A methionine in a loop, flanked by valine and glycine, is the most distinctive residue of this site on the Enterococcus PTS sugar transporter subunit IIA. The binder is a nanobody (VHH). All structures and outcomes here come from computation, and no affinity is measured.

Target sequence: MFGKWKKKTSLEISSPVKGEVIELSQVNDPVFASGVMGPGFAVIPEEGKIFAPLTGEVATVFPTKHAILLKSSGVDLLIHMGIDTVELAGKGFEVLVEPGQKVQMGTLIATIDLGYLIQQDKDPVILTLLPEYTGETVLQQQGPVAEGTLLMNVTRP

Starting nanobody: EVQLVESGGGLVQPGGSLRLSCAASGRTSDTQAYGWFRQAPGKGRELVASIRRRVDRTYYPDSVEGRFTISRDNAKRMVYLQMNSLRAEDTAVYYCAAITGYSAGSKYDYWGQGTQVTVSS

Predicted structure:
């Protein structure tokens, strides 16, 4: 019998940015901290290069360039760059990928002008969120990390 | 599109209890989460409870934790806020809100009209 028990695919998620990993509950925004956008983690960025946290496909680049939606194996992953950064109307962001584009974990997908965000009084924290995910998640570590450090595993549906 | 209508507000004594209800209609299957917000005179809106639609994950800020309980009944399209041990500082207009899809930022997309809660001796 071929594939009697298709093994549930564990999907690995890495840090999109070099910086300080914290729990979502520690983010200074009550809506993100509340978990209504799904589970995930946050990284206080040391540098402005943003890398794909999983291998998948770009589903959406938000018009204001502050967020990117990726899809992988039935899992939606939202990268939200900064708090209230939709208000910057795209200034401070450069997105290097397009909807439909396939990416591998570690592909450079965006850059952020961290100095500009701070000048505009915006928290530059990078949120990695799983808006549709209903399973349990465990953040594998906190504190300083390089981009590409594996931080979370999820089970695809 | 989701429509939300609150009810159950009123005047209550300190230490008392009140249960708010929120009736949701429209395309409620697109809703990721419901929240209760409050707005006291001269202040901004404050999130006081949230619940995800598909799992029983809830959130409460420290100011109400242990006193307020959010719940939902998806079959009846209802969201509830049980408020116990009420205090004068809980006086506010309470709003039911919903977040759908992947909103840009941390903003709830749909809001009810609000219901007044007044805690007064």
């Amino acid at each position: 019998m071929f594939g009697k028990w298709k093994k549930k695919t564990s999907l690995e998620i890495s840090s999109p940015v070099k910086g300080e990993v914290i729990e979502l509950s520690q983010v200074n925004d009550p809506v993100f901290a509340s978990g209504v956008m799904g589970p995930g983690f946050a990284v206080i960025p040391e540098e402005g290069k943003i890398f794909a946290p999983l291998t998948g496909e770009v589903a959406t680049v938000f018009p204001t360039k502050h967020a990117i939606l990726l899809k992988s194996s039935g899992v939606d992953l939202l990268i939200h760059m900064g708090i209230d950064t939709v208000e910057l109307a795209g200034k401070g962001f450069e997105v290097l990928v397009e909807p439909g584009q396939k990416v591998q974990m570690g592909t450079l997908i965006a850059t952020i002008d961290l100095g500009y965000l701070i000048q505009q009084d915006k928290d530059p924290v990078i949120l990695t969120l799983l808006p549709e995910y209903t399973g349990e998640t465990v953040l594998q570590q906190q504190g300083p990390v390089a981009e590409g450090t594996l931080l979370m595993n999820v089970t695809r549906p | 599109e989701v429509q939300l209508v609150e009810s159950g507000g009123g005047l209550v004594q300190p230490g008392g209890s009140l249960r708010l209800s929120c009736a949701a209609s429209g395309r409620t299957s697109d809703t990721q989460a419901y929240g209760w917000f409050r707005q006291a005179p001269g202040k901004g809106r404050e999130l006081v409870a949230s619940i995800r639609r598909r799992v029983d994950r809830t959130y409460y800020p420290d100011s109400v934790e242990g006193r307020f309980t959010i719940s939902r009944d998806n079959a009846k399209r209802m969201v509830y806020l049980q408020m116990n041990s009420l205090r004068a500082e809980d006086t506010a207009v309470y709003y039911c809100a919903a977040i759908t899809g992947y909103s840009a930022g941390s903003k709830y997309d749909y809001w009810g009209q609000g219901t007044q809660v007044t805690v007064s001796s």

Numbering runs sequentially along each chain rather than by an antibody scheme. Each variant changes the incumbent, the best nanobody so far, and is compared with it.

## Variant 1

In the computational screen, Y59K+Y102F is predicted to leave binding about unchanged. In CDR2, Lys59 extends the old tyrosine's contact with target Ser34 to Gly35 and Val36. In CDR3, Phe102 loses its predecessor's packing and hydrogen bond to target Asp76, while binder Arg52 gains a salt bridge to target Glu132. Gains may offset losses, and the starting design stays.

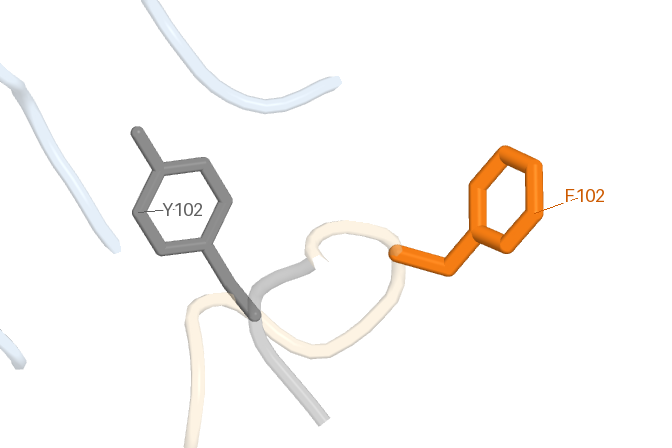
Y102F, with the old binder laid onto the new pose, old side chain gray and new orange; no target residue (blue in close-ups) is near enough to draw. Throughout, dashed lines are the polar contacts of just the one model drawn; the discussion ignores those that don't recur across predictions.

## Variant 2

Against the target, R57Y+A104N is modelled to perform better and becomes the incumbent. CDR2 Arg57 has no stable contact, whereas Tyr57 lies against target Ser34 and Gly35 and hydrogen-bonds to the Ser34 backbone. CDR3 position 104 leaves target Phe62, which binder Ser103 takes up, and binder Lys107 pairs with target Asp84. Either change could be responsible.

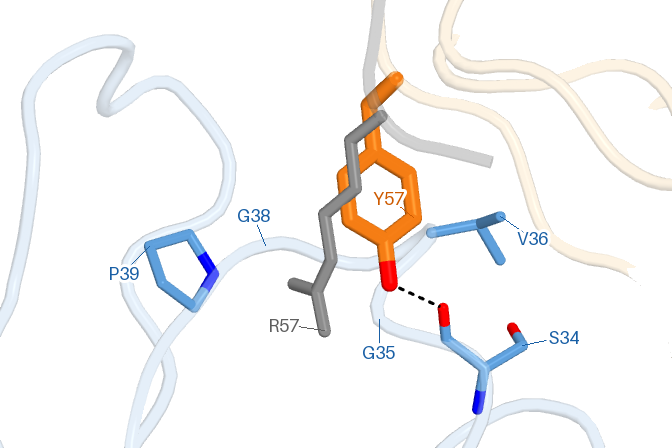
R57Y beside target Ser34, Gly35 and Val36.

## Variant 3

R54Y+S106E counts as a large loss for predicted binding and is discarded. It removes CDR2 Arg54's salt bridge to target Glu132 and CDR3 Ser106's hydrogen bond to target Asp29. No reliable pose emerges, but a glutamate might be repelled by Asp29 and sit poorly against target Val31 and Phe32.

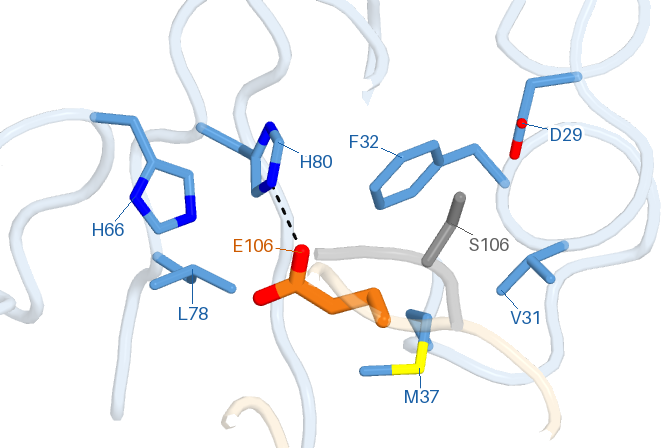
S106E near target Asp29, Val31 and Phe32.

## Variant 4

With Y59N+Y102M, binding is expected to fall sharply, so the incumbent stands. Binder Tyr59 rests on target Ser34, and Tyr102 by now lies against target Met37, Phe62, Leu78 and Pro131. A smaller amide and a flexible thioether may not replace these rings, though the variant's placement is too uncertain to tell.

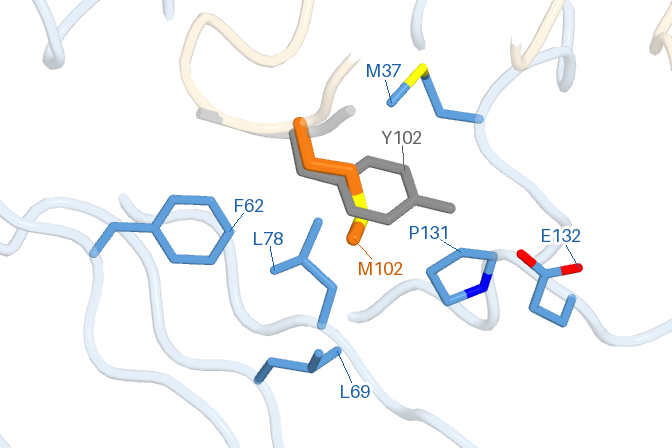
Y102M among target Met37, Phe62, Leu78 and Pro131.

## Variant 5

Predicted binding after S50N+R54I+Y102W+G105T is reduced, and the variant is dropped. CDR2 Asn50 gains a hydrogen bond to target Ser34, but Ile54 cannot keep the salt bridge to target Glu132. Trp102 retains most of the tyrosine's partners but not target Leu78, and CDR3 Thr105 finds no lasting contact. Lost polar contacts, including binder Gln32 to target Glu132, may outweigh the gain.

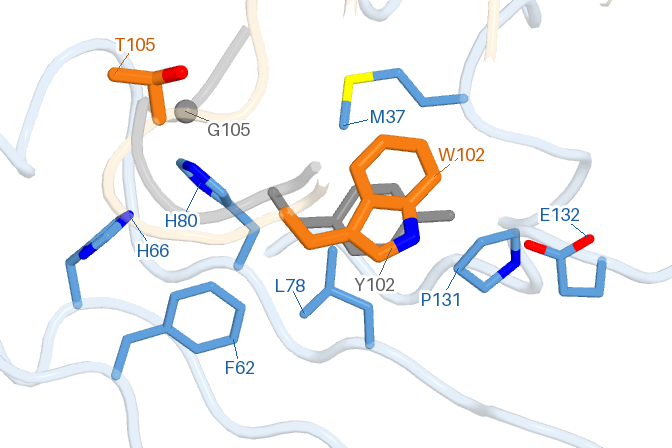
Y102W and G105T near target Met37, Phe62, Leu78 and His80.

## Variant 6

The screen predicts that I51V+R52G+R54M+Y108H weakens binding greatly, and it is rejected. In CDR2, Ile51 only grazes the target, but Arg52 hydrogen-bonds to the backbone of target Pro131 and Tyr133, and Arg54 pairs with Glu132. CDR3 Tyr108 touches target Val31. No dependable pose results; losing both arginines is a plausible cause.

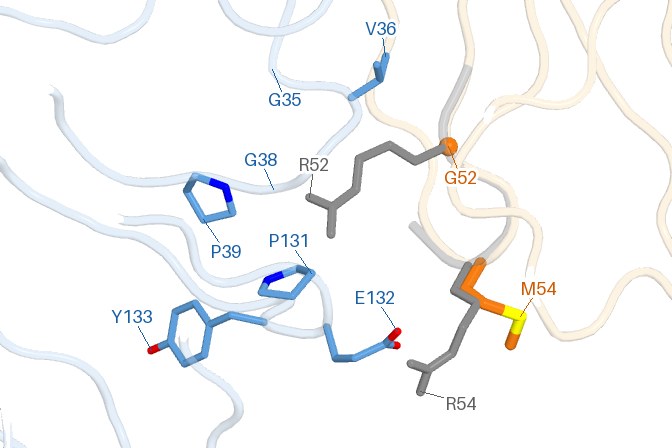
R52G and R54M laid onto the earlier pose, near target Val36, Pro131, Glu132 and Tyr133.

## Variant 7

The Y102L+Y108G form performs worse than the incumbent in the model and is set aside. Leu102 keeps target Phe62 and Leu78 and gains a backbone hydrogen bond to His66, but no longer reaches Met37 or Pro131. Gly108 gives up target Val31. The smaller residues probably cover less of this hydrophobic surface.

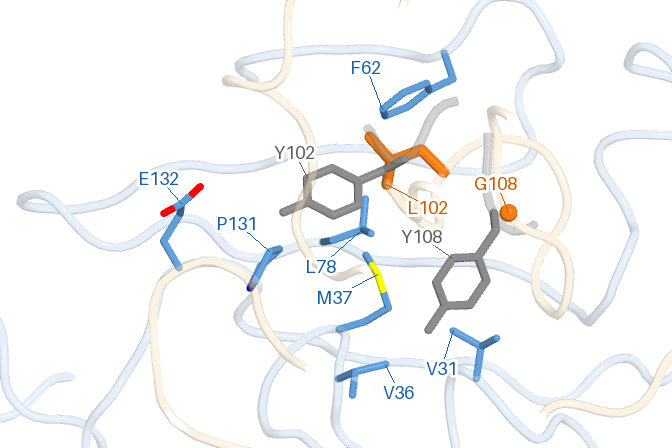
Y102L and Y108G near target Val31, Met37, Phe62 and Leu78.

## Variant 8

A33W+I51D+Y59L+K107R amounts to a severe setback for predicted binding and is not kept. CDR1 Ala33 sits against target Val36, where tryptophan may not fit, and Asp51 puts charge at a normally inward-facing position. Tyr59's ring at target Ser34 is lost, though Arg107 could in principle still pair with target Asp84. Without a credible pose, these effects remain conjecture.

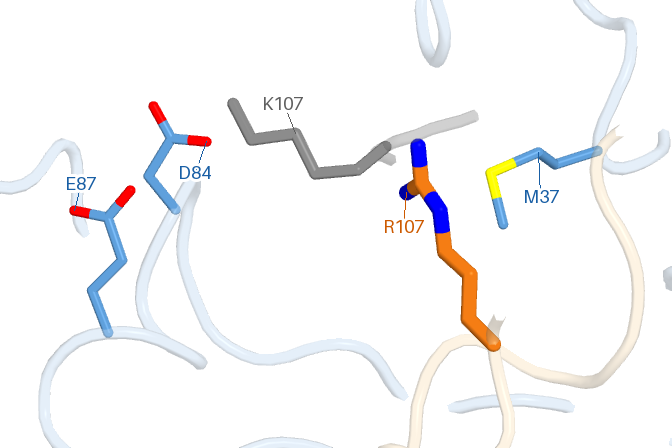
K107R laid onto the earlier pose, near target Met37, Asp84 and Glu87.

## Variant 9

Once Y59E+I99V+Y102F+S103G is introduced, expected binding drops steeply, and the incumbent remains. The changes affect binder contacts with target Ser34 (Tyr59), Met37 (CDR3 Ile99 and Tyr102) and Phe62 (Tyr102 and Ser103). The complex is not reliably modelled, but trimming three CDR3 side chains together may loosen the fit.

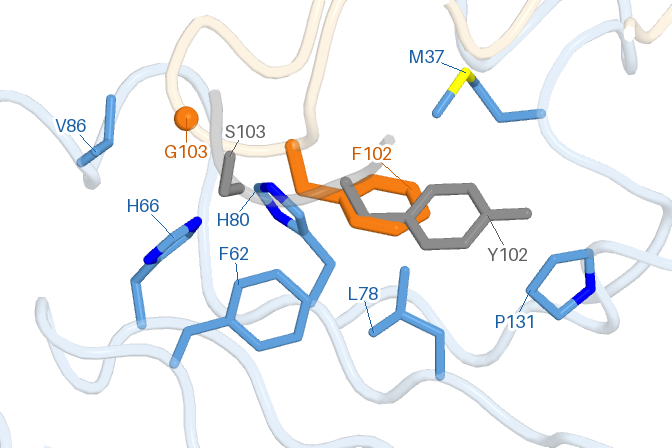
Y102F and S103G near target Met37, Phe62 and Leu78.

## Variant 10

Computed binding after G105V+S106I is roughly unchanged, so neither change is adopted. Val105 reaches target Val86, where glycine only skims nearby residues. Ile106 trades serine's hydrogen bond to target Asp29 for wider packing against Phe32, Met37, Leu78 and His80. Binder Tyr102 loses target Leu78 and Ser103 loses Phe62, so the added bulk seems to redistribute contact.

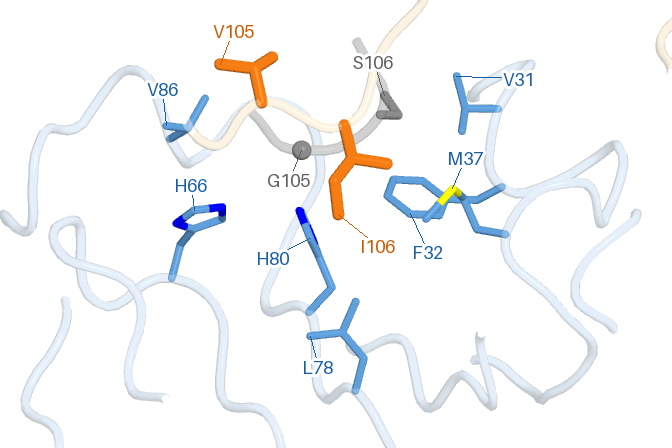
G105V and S106I near target Phe32, Met37, His80 and Val86.

## Variant 11

In the screen, R52G+G105W+K107Y+Y108S is predicted to weaken binding drastically and is discarded. It removes Arg52's bonds to the target backbone, Lys107's salt bridge to target Asp84 and Tyr108's ring at target Val31. Trp105 may also crowd target His66 and His80, but no trustworthy pose is available to check.

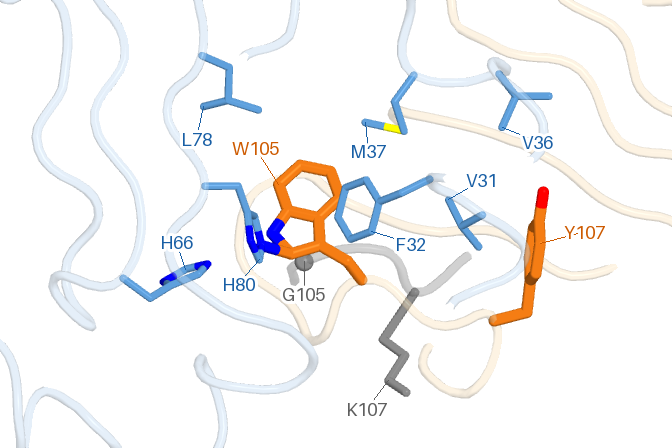
G105W and K107Y near target Phe32, Met37, His66 and His80.

## Variant 12

Against the target, Y102F+G105P is computed to do worse, leaving the incumbent in place. Pro105 settles against target Phe62, Leu78 and His80, while Phe102 merely brushes Phe62 and loses the tyrosine's other partners. Proline may reshape CDR3, or the missing hydroxyl may matter; the pair cannot separate these explanations.

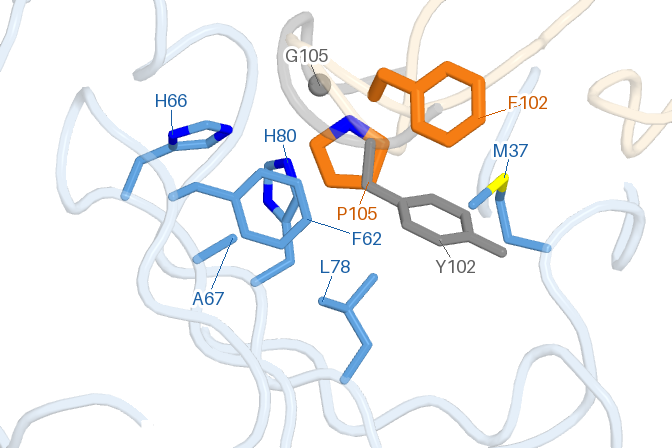
Y102F and G105P, with the old binder laid onto the new pose, near target Phe62, Leu78 and His80.

## Variant 13

Q32V+V55G+Y57R+S103D rates as a large gain for predicted binding and becomes the incumbent. CDR1 position 32 exchanges a hydrogen bond to target Glu132 for nonpolar packing on Met37. CDR2 Gly55 releases target Thr134, which binder Arg54 takes over. The restored Arg57 now lies along target Gly35, Val36 and Pro39, and Asp103 keeps serine's contact with target Phe62. Binder Arg52 adds a hydrogen bond to the target Leu130 backbone, and Arg53 pairs with target Glu132. CDR2 may be seating more closely, but no single change can be credited.

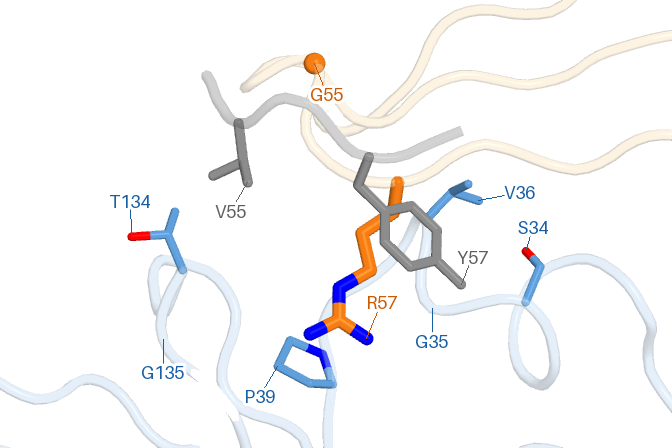
Y57R and V55G near target Gly35, Val36, Pro39 and Thr134.

## Variant 14

With R54Y+K107N, binding is expected to increase, and both changes are carried forward. Like the arginine, Tyr54 packs against target Glu132 and Thr134, but it hydrogen-bonds to Glu132 without charge pairing. Asn107 scarcely reaches target Asp84, and binder Arg53 loses its salt bridge too. The contacts do not explain the gain. R54Y also appears in variant 3, so that loss probably reflects S106E or the earlier background.

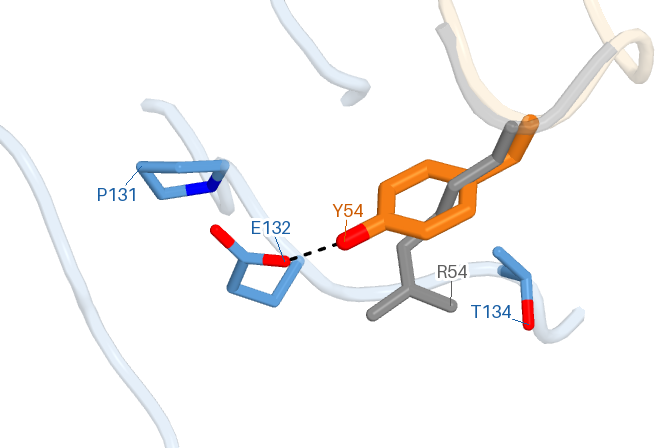
R54Y beside target Pro131, Glu132 and Thr134.

## Variant 15

Predicted binding after V32A+S50G+T58R+Y102K is greatly reduced, and the variant is rejected. Ala32 and Gly50 shorten side chains that meet target Met37 and Val36, while Arg58 replaces a peripheral CDR2 threonine. Lys102 puts charge where tyrosine packs among hydrophobic target residues and hydrogen-bonds to the Met37 backbone. That mismatch is a likely contributor, though no convincing pose is obtained.

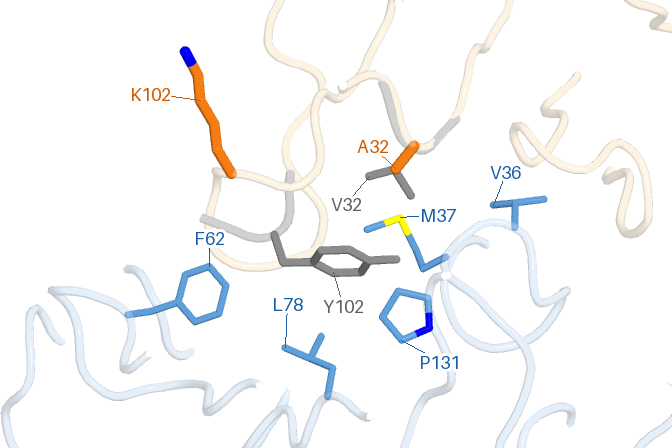
Y102K and V32A laid onto the earlier pose, near target Met37, Phe62, Leu78 and Pro131.

## What the target favors

Variant 14 is the best design overall, with a confidently modelled interface and far better predicted binding than the start. It carries Q32V+R54Y+V55G+S103D+A104N+K107N.

Final nanobody: EVQLVESGGGLVQPGGSLRLSCAASGRTSDTVAYGWFRQAPGKGRELVASIRRYGDRTYYPDSVEGRFTISRDNAKRMVYLQMNSLRAEDTAVYYCAAITGYDNGSNYDYWGQGTQVTVSS

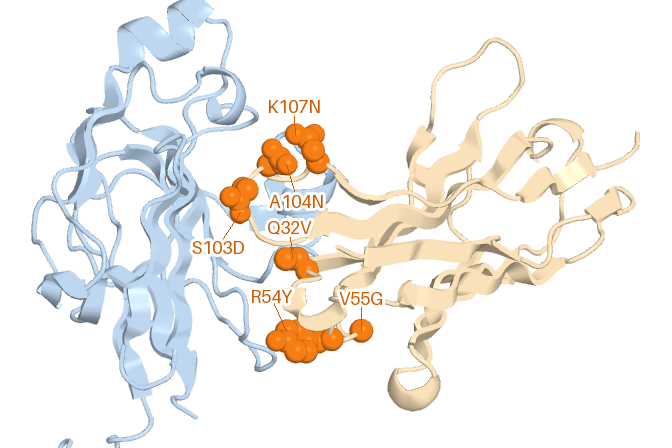
The final complex, target pale blue and binder pale orange, with side chains that differ from the start as orange spheres.

The predictions favor close packing around target Val36 and Met37: small binder residues at 33 and 50 and Arg57 against the valine, and aliphatic Val32 and Ile99 against the methionine. They favor tyrosine at binder position 102, whose ring spans target Met37, Phe62, Leu78 and Pro131. No variant replacing it improves, although each carries other changes.

Around this core, the models favor binder Arg52 donating hydrogen bonds to the target backbone at Leu130, Pro131 and Tyr133, and Tyr54 meeting target Glu132 and Thr134. Binder Tyr59 covers target Pro30 and Ser34, and Ser106 hydrogen-bonds to target Asp29. Salt bridges to target Glu132 and Asp84 appear dispensable in the final background, and extra bulk at binder positions 105 and 106 brings no predicted gain. On the evidence of combined changes only, the predictions advise against glycine at binder position 52, tryptophan at 33, lysine at 102 and glutamate at 106.